Nanobody variants against a Haloferacaceae colicin D domain-containing protein

Target, a colicin D domain-containing protein from Haloferacaceae (possibly a single domain of it): MGDRHRNSGASTPEKFKHASDFGVSGSWNKENKQKFKRALIDHITDSDTIVIDGTYHNKPVIHLFNTVTNNNVITSQSGEFISGWALSEDQKKHITTTGDL

Starting nanobody, numbered sequentially along the chain: QVQLVESGGGLVQAGGSLRLSCAASGRTSGIFAMGWFRQAPGKERESVAAINWRTGSTHYADSVKGRFTISRDNSKNTVYLQMNSLKPEDTAVYYCAALLLIFDLDEDWFDYWGQGTQVTVSS

The two are predicted to dock like this:
């Protein structure tokens, strides 16, 4: 459920909010920002990650969904990171059927 | 993992032309953009040209507009930089780079980098 993931990063910038789902913990600083970026790149290039053209809050986005970890990374169509978290089963069903979250 | 391999650098006289190639391999399906950067000795690395992989839109540094053209091969994971009307100030190591994710606007434009290819323009 997206709400539990949104709450996990209350003291951190929005982009870093769900970093623990990607194995990155601790405060928002240059080191952890770099670790999170690297974890996101590892996610994007993972062999189990698929690309789904879809929407997020009714805006066109790219979902980069890993079928093994259930982590999803959302980018704009120009590659800008928007958000990412481990999807619930309902969210997984939505993006794999409609591409919408 | 993505690997980038540049080729096509060399020595050329001012006014001449070179075509650089950059082949991407590995998990390339996540690439949003590819670009060329250059670094002359004692200077900071600078952007030269970029192409959006999904739309084909291009961007150029002011110093190379009208002389350089970035393009892609639709059937390959390859980007090219056609460099015409070369000047001694174009002398640099040219790097290919791939962008998979824009995360921090200030420092991490591109996620994978090639080894570089030397371009030397003699007068």
């Amino acid at each position: 459920m997206g709400d539990r993931h949104r709450n996990s990063g209350a003291s951190t910038p929005e982009k870093f909010k769900h970093a623990s789902d990607f194995g990155v913990s601790g405060s928002w600083n240059k080191e952890n920002k770099q670790k999170f970026k690297r974890a996101l790149i590892d996610h994007i290039t993972d062999s189990d990650t698929i690309v789904i053209d879809g929407t997020y809050h009714n805006k066109p986005v790219i979902h980069l969904f890993n079928t093994v970890t259930n982590n999803n990374v959302i980018t704009s169509q120009s590659g800008e990171f928007i958000s990412g978290w481990a999807l619930s089963e309902d969210q997984k069903k939505h993006i794999t059927t409609t591409g919408d979250l | 993992q993505v690997q980038l391999v540049e080729s096509g650098g060399g020595l050329v006289q001012a006014g001449g032309s070179l075509r650089l190639s950059c082949a991407a391999s590995g998990r390339t399906s996540g690439i949003f953009a590819m670009g060329w950067f250059r670094q002359a000795p004692g200077k900071e690395r600078e952007s030269v040209a970029a192409i959006n992989w999904r739309t084909g839109s291009t961007h150029y540094a002011d110093s190379v507009k009208g002389r350089f053209t970035i393009s892609r091969d639709n059937s390959k994971n390859t980007v090219y930089l056609q460099m015409n009307s070369l000047k001694p100030e174009d002398t640099a190591v040219y790097y290919c780079a791939a962008l998979l994710l824009i995360f921090d606007l200030d420092e991490d434009w591109f996620d994978y980098w090639g080894q570089g290819t030397q371009v030397t323009v003699s007068s």

All structures and binding outcomes here were computed, and none was checked by experiment.

1. With F103H+D108T in place, predicted binding fell sharply, and the starting nanobody remained the parent sequence. Binder F103, in CDR3, had nestled among target W28, K33, F36, K37, L40 and F81, while binder D108 only grazed target K37. No reliable complex emerged, but a polar histidine probably suited that largely hydrophobic pocket poorly.

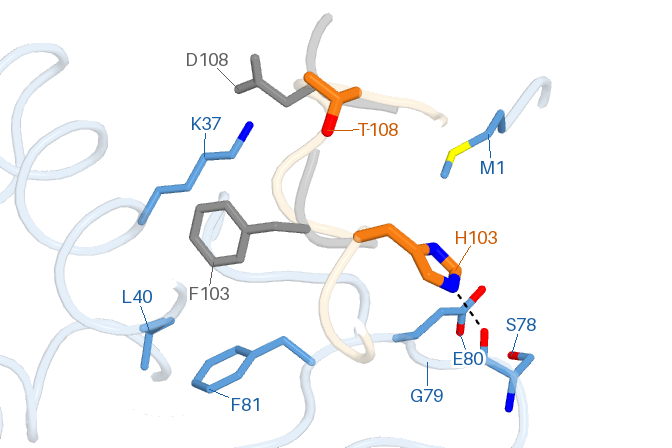
F103H+D108T near target K37, L40 and F81, with old side chains in gray, new ones in orange and target residues in blue. The close-ups each come from a single predicted structure, whose polar contacts are dashed; a bond that most other predictions lack is treated as absent in the text.

2. Judged against the parent sequence, the D104E+D111G variant had a looser predicted hold, and it was dropped. These CDR3 aspartates had formed salt bridges with the target's helical lysines, D104 with K33 and D111 with K37. The longer glutamate only brushed target K15, and glycine had no charge to offer. Losing both bridges plausibly explained the decline.

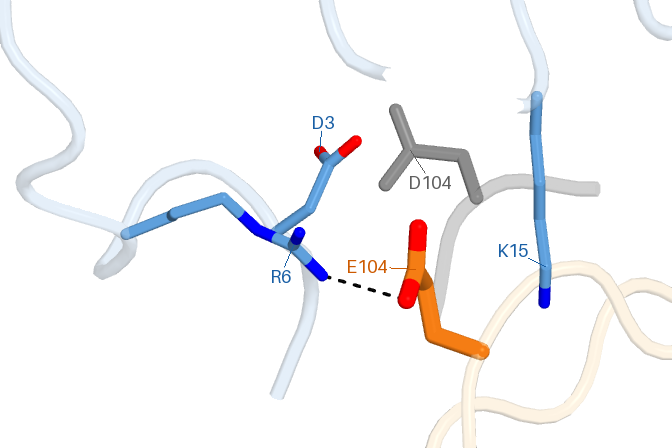
D104E near target D3, R6 and K15, with the old binder laid onto the new pose.

3. F32G+D111N pushed predicted binding far downward and was discarded. Binder F32, in CDR1, had covered target I62, T75 and the Q77–G79 loop. Glycine removed that side chain, while asparagine removed the charge paired with target K37. The variant could not be placed with confidence, and either loss may have contributed.

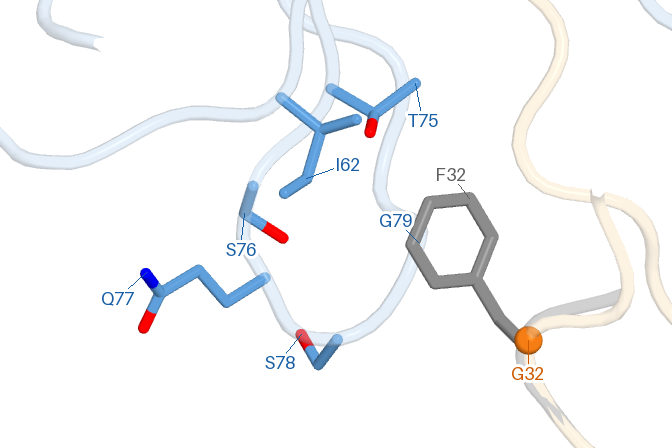
F32G near target I62, T75 and Q77–G79, with the variant laid onto the earlier pose.

4. The N52D+R54L+L101A variant was predicted to bind much worse and was not kept. In CDR2, N52 had skimmed target S78 and R54 had paired with target D53. In CDR3, L101 had rested against target L40, I41, I44 and F81. No dependable pose was found, though alanine would presumably leave this hydrophobic patch underfilled.

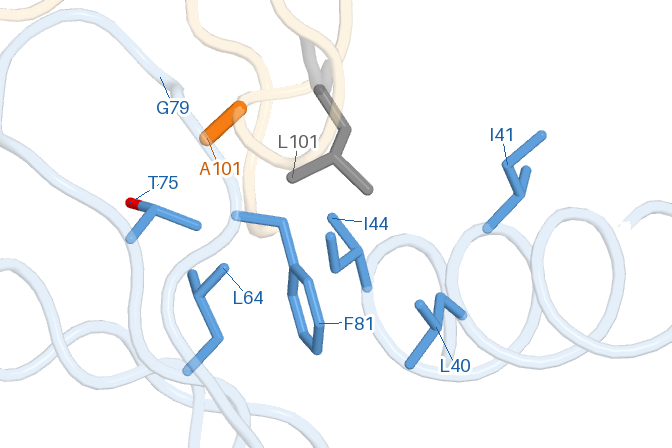
L101A near target L40, I41, I44 and F81.

5. Set against the parent sequence, G30A+F103L+Y112E was indistinguishable in predicted binding, so the parent stayed. Binder L103 retained the backbone hydrogen bond to target K15 and the packing against F36, K37 and F81, suggesting that the pocket did not require a ring. Binder A30 barely reached target I44, and E112 gave up most of the tyrosine's contact with target I41. Binder R54 also exchanged its salt bridge for contact with target I62.

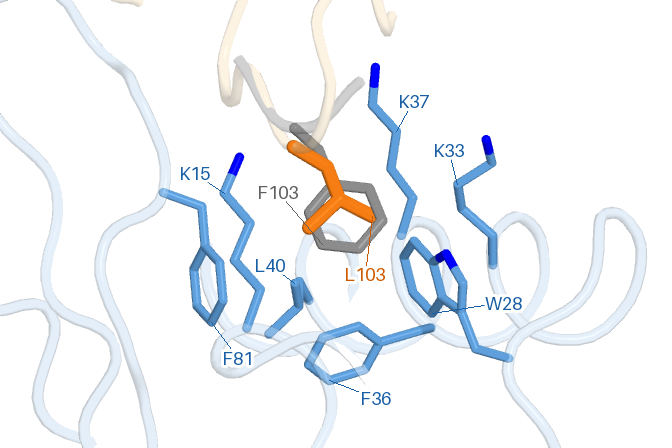
F103L among target K15, W28, K33, F36, K37, L40 and F81.

6. When the binder took on L101F+F103Q, its predicted engagement was severely impaired, and the edits were abandoned. There was no trustworthy pose to inspect. Phenylalanine may have crowded the leucine's site against the target helix, and glutamine brought a polar amide to the pocket lined by target F36 and F81.

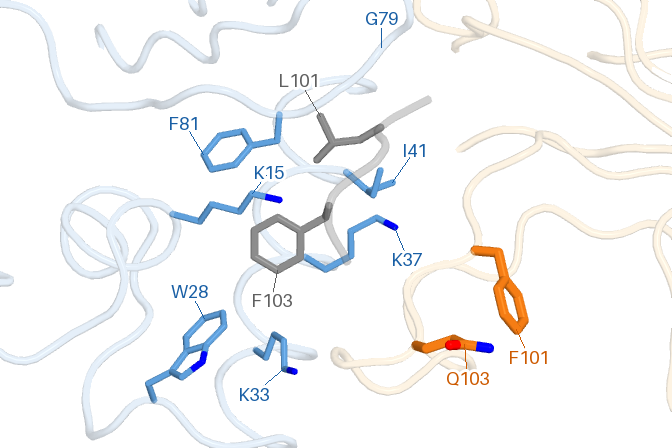
L101F+F103Q near target W28, K37, I41 and F81, with the variant laid onto the earlier pose.

7. With F32I+L101T+Y112S in place, predicted binding fell steeply, and the parent sequence stood. The edits shrank three side chains that had lain against the target: F32 by the Q77–G79 loop, and L101 and Y112 on the helix. The complex could not be modelled reliably. A short, polar threonine seemed a poor match for target L40, I44 and F81, but its effect was not isolated.

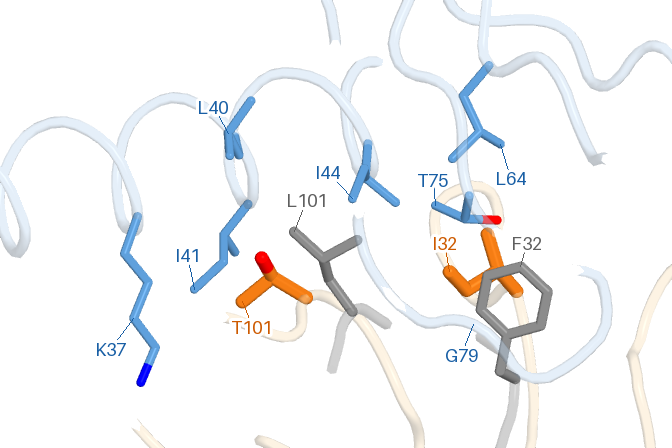
L101T+F32I near target L40, I41, I44, T75 and G79.

8. The R54F+I102R+E107W variant had a far looser predicted hold than the parent sequence and was set aside. Binder I102 had lain along target G79 and E80, making backbone-to-backbone hydrogen bonds with G79 and F81. Arginine might have disturbed that pairing despite the nearby acid. However, the variant also removed the partner of target D53 and added bulk at peripheral binder position 107, and no credible pose showed which mattered.

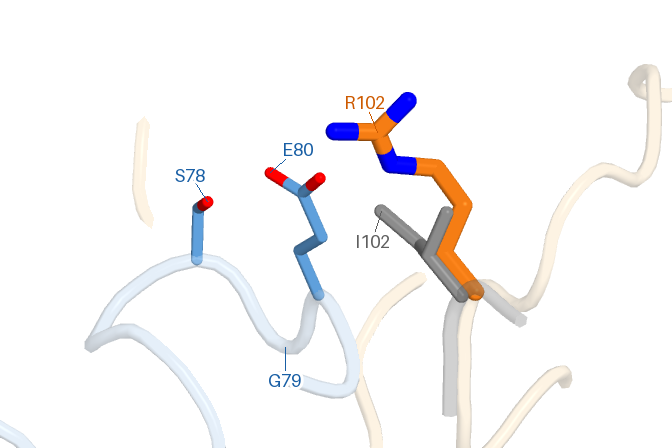
I102R beside target S78, G79 and E80.

9. L101F+I102K drove predicted binding far downward and was not carried forward. It changed the neighboring CDR3 residues that had met the target's hydrophobic patch and its G79–F81 loop, and it yielded no convincing complex. Any attraction between the lysine and target E80 was apparently too little to rescue the combination.

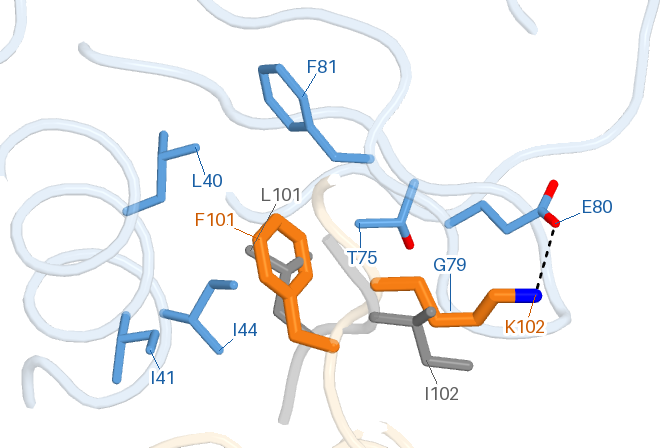
L101F+I102K near target L40, I44 and G79–F81.

10. The R27K+F32W variant was predicted to bind about the same, leaving the parent sequence unchanged. In CDR1, K27 preserved the arginine's hydrogen bonds to the backbone of target D46 and T49 but lost contact with S47. Binder W32 gave up target I62 and T75 and gained a hydrogen bond to the S78 backbone. The backbone of binder W109 also bonded to target K37. Gains and losses seemed to cancel.

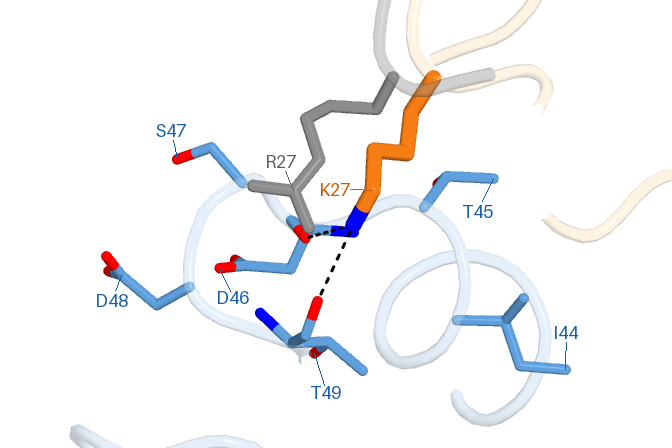
R27K beside target T45, D46, S47 and T49.

11. Compared with the parent sequence, R27Q+R54L+F103Q was greatly inferior in predicted binding and was dropped. It removed the arginines that had reached the target's T45–T49 stretch and D53, and again put glutamine in the hydrophobic pocket. Without a reliable pose, the loss could not be assigned, though it matched the earlier polar edits at binder position 103.

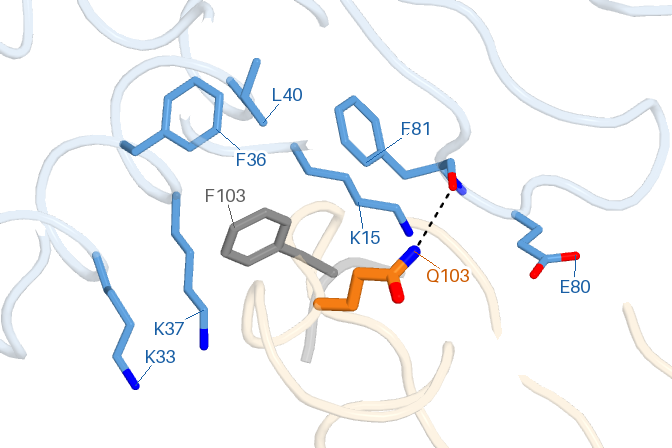
F103Q near target K15, K33, F36, K37, L40 and F81.

12. With D104F+D108Y, predicted engagement was preserved, and the parent sequence was retained. Binder F104 lay against target K15, and Y108 made no lasting contact. Binder D106 took over the salt bridge to target K33, which may explain why D104 was dispensable here. The salt bridge from binder R54 and the backbone hydrogen bond from F103 both disappeared without a net penalty.

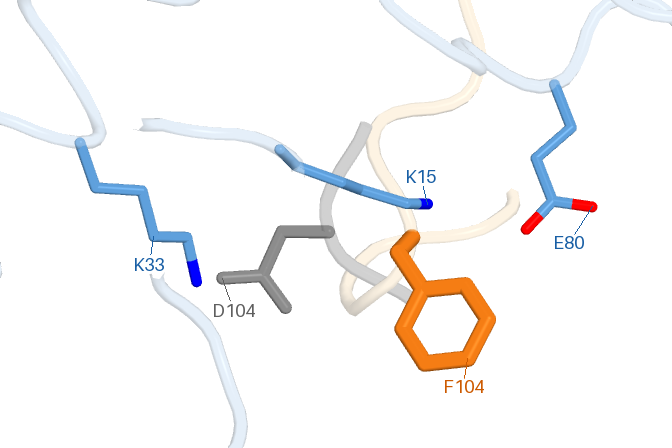
D104F near target K15, K33 and E80.

13. With F32M+L105P in place, predicted binding rose, and this variant became the parent sequence. Binder M32 touched target I62 and G79, only part of the area the phenylalanine had covered. Binder position 105 had no steady target contact before or after. The contacts did not explain the gain, although methionine may have fitted more easily or proline may have stiffened CDR3.

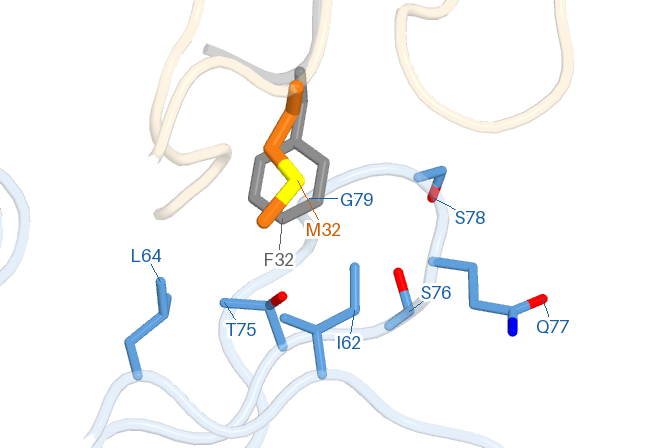
F32M near target I62, T75 and Q77–G79.

14. Judged against the new parent sequence, the G30S+F103H variant had a much looser predicted hold and was discarded. Binder S30 only skimmed target I44, V51 and L64. Binder H103 still touched target K33 and K37, but lost W28, F36, L40, F81 and the backbone hydrogen bond to K15. This retreat from the pocket's hydrophobic lining was the likelier cause.

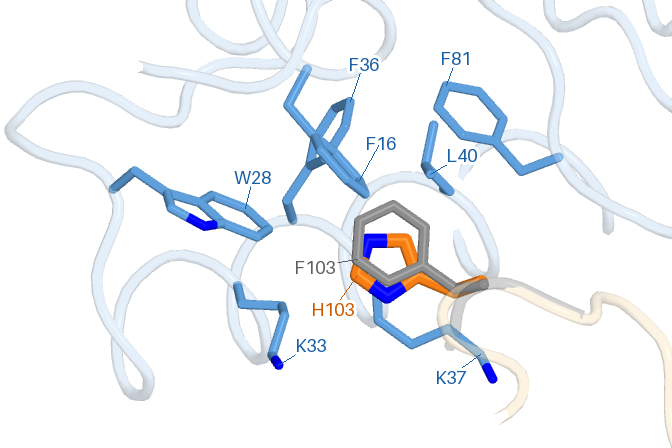
F103H near target W28, K33, F36, K37, L40 and F81.

15. R54Q+L101D sent predicted binding sharply downward and was not kept. Binder R54 had paired with target D53 and leaned on I62, while L101 had packed against target L40, I44 and F81. No secure pose resulted. Burying a carboxylate in that patch was probably costly, especially as variants 5 and 12 had tolerated losing the R54 salt bridge.

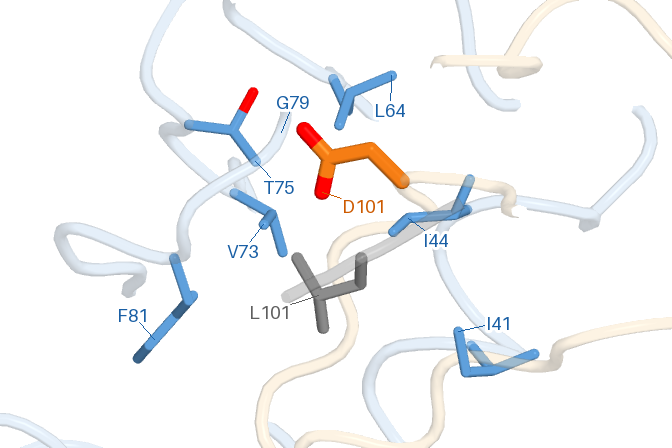
L101D near target I44, L64, T75 and F81, with the variant laid onto the earlier pose.

16. The G30K+I102F+F103L variant was predicted to bind better and became the parent sequence. Where glycine had hardly reached the target, binder K30 packed against I44 and V51 and donated hydrogen bonds to the backbone of I44, D46 and T49. Binder F102 maintained the backbone pairing, and L103 occupied the pocket. Elsewhere, binder Q1 bonded to target T45, the L101 backbone bonded to target K37, and Y112 left target I41. The lysine offered the most visible explanation, but was never tested alone.

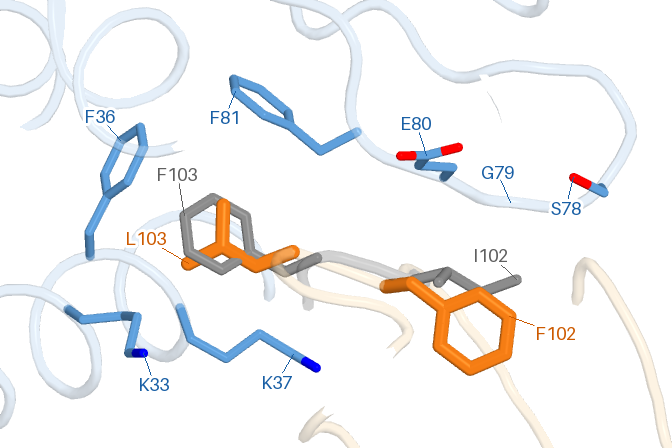
F103L+I102F near target K33, F36, K37 and G79–F81.

17. Set against the parent sequence, M32Q+W109E showed no clear difference in predicted binding and was not adopted. Binder Q32 kept the contact with target G79 but lost I62. Binder E109, like the tryptophan, only grazed target K37 and formed no salt bridge. Both positions appeared to tolerate a polar side chain in this background.

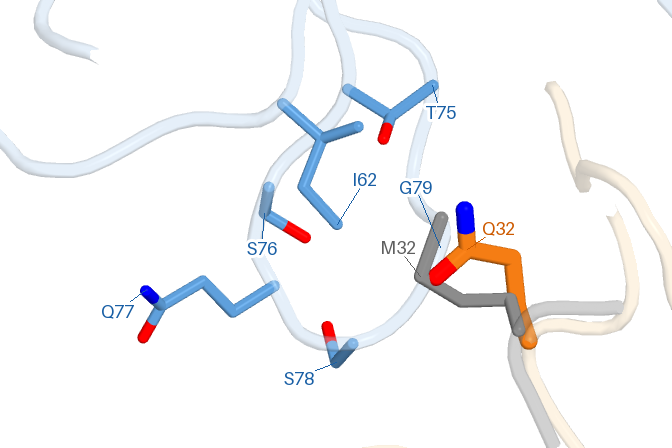
M32Q near target I62, T75 and Q77–G79.

18. When the binder took on N52V+F102Y, its predicted engagement was enhanced, and both edits were kept. In CDR2, V52 packed against target S78, replacing the asparagine's hydrogen bond to the target Q77 backbone. Binder Y102 made the same contacts with target G79–F81 as the phenylalanine, and Q1 lost its hydrogen bond to target T45. These changes gave no clear reason for the gain.

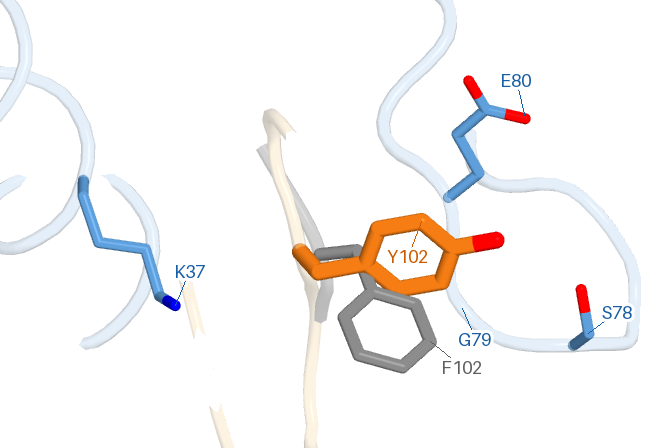
F102Y near target K37, S78, G79 and E80.

The best design was variant 18, which carried G30K+F32M+N52V+I102Y+F103L+L105P relative to the start. It had a confidently modelled interface and was predicted to bind far better than the starting nanobody.

Final sequence: QVQLVESGGGLVQAGGSLRLSCAASGRTSKIMAMGWFRQAPGKERESVAAIVWRTGSTHYADSVKGRFTISRDNSKNTVYLQMNSLKPEDTAVYYCAALLLYLDPDEDWFDYWGQGTQVTVSS

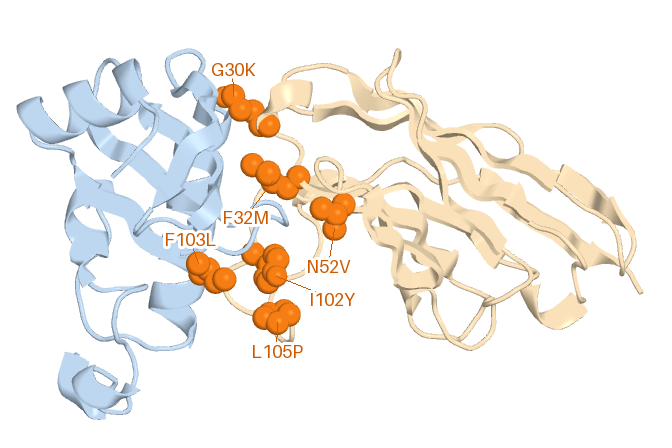
The final complex, with the target in pale blue, the binder in pale orange and side chains that differ from the start as orange spheres.

The predictions favored a hydrophobic CDR3 core at binder positions 101–103, although every variant combined edits and individual roles remain inferences. Position 101 favored leucine against target L40, I44 and F81, and every variant with a smaller, polar, acidic or aromatic replacement fared much worse. Position 102 accepted isoleucine, phenylalanine or tyrosine, with its backbone paired to target G79 and F81. Position 103 accepted leucine or phenylalanine against target F36, K37 and F81.

Around that core, the predictions favored acidic side chains facing the target's lysines: D111 for K37, and D104 or a nearby acid for K33. They also favored long basic side chains at binder positions 27 and 30, bonding to the target backbone between I44 and T49. Methionine at 32 and valine at 52 met the target's Q77–G79 loop, and proline at 105 came with a gain despite making no steady contact. Binder R54 was worth keeping opposite target D53, though its salt bridge was not essential. The edits to avoid, on these predictions, were replacing L101, putting lysine or arginine at 102, putting histidine or glutamine at 103, and removing the charge at 111.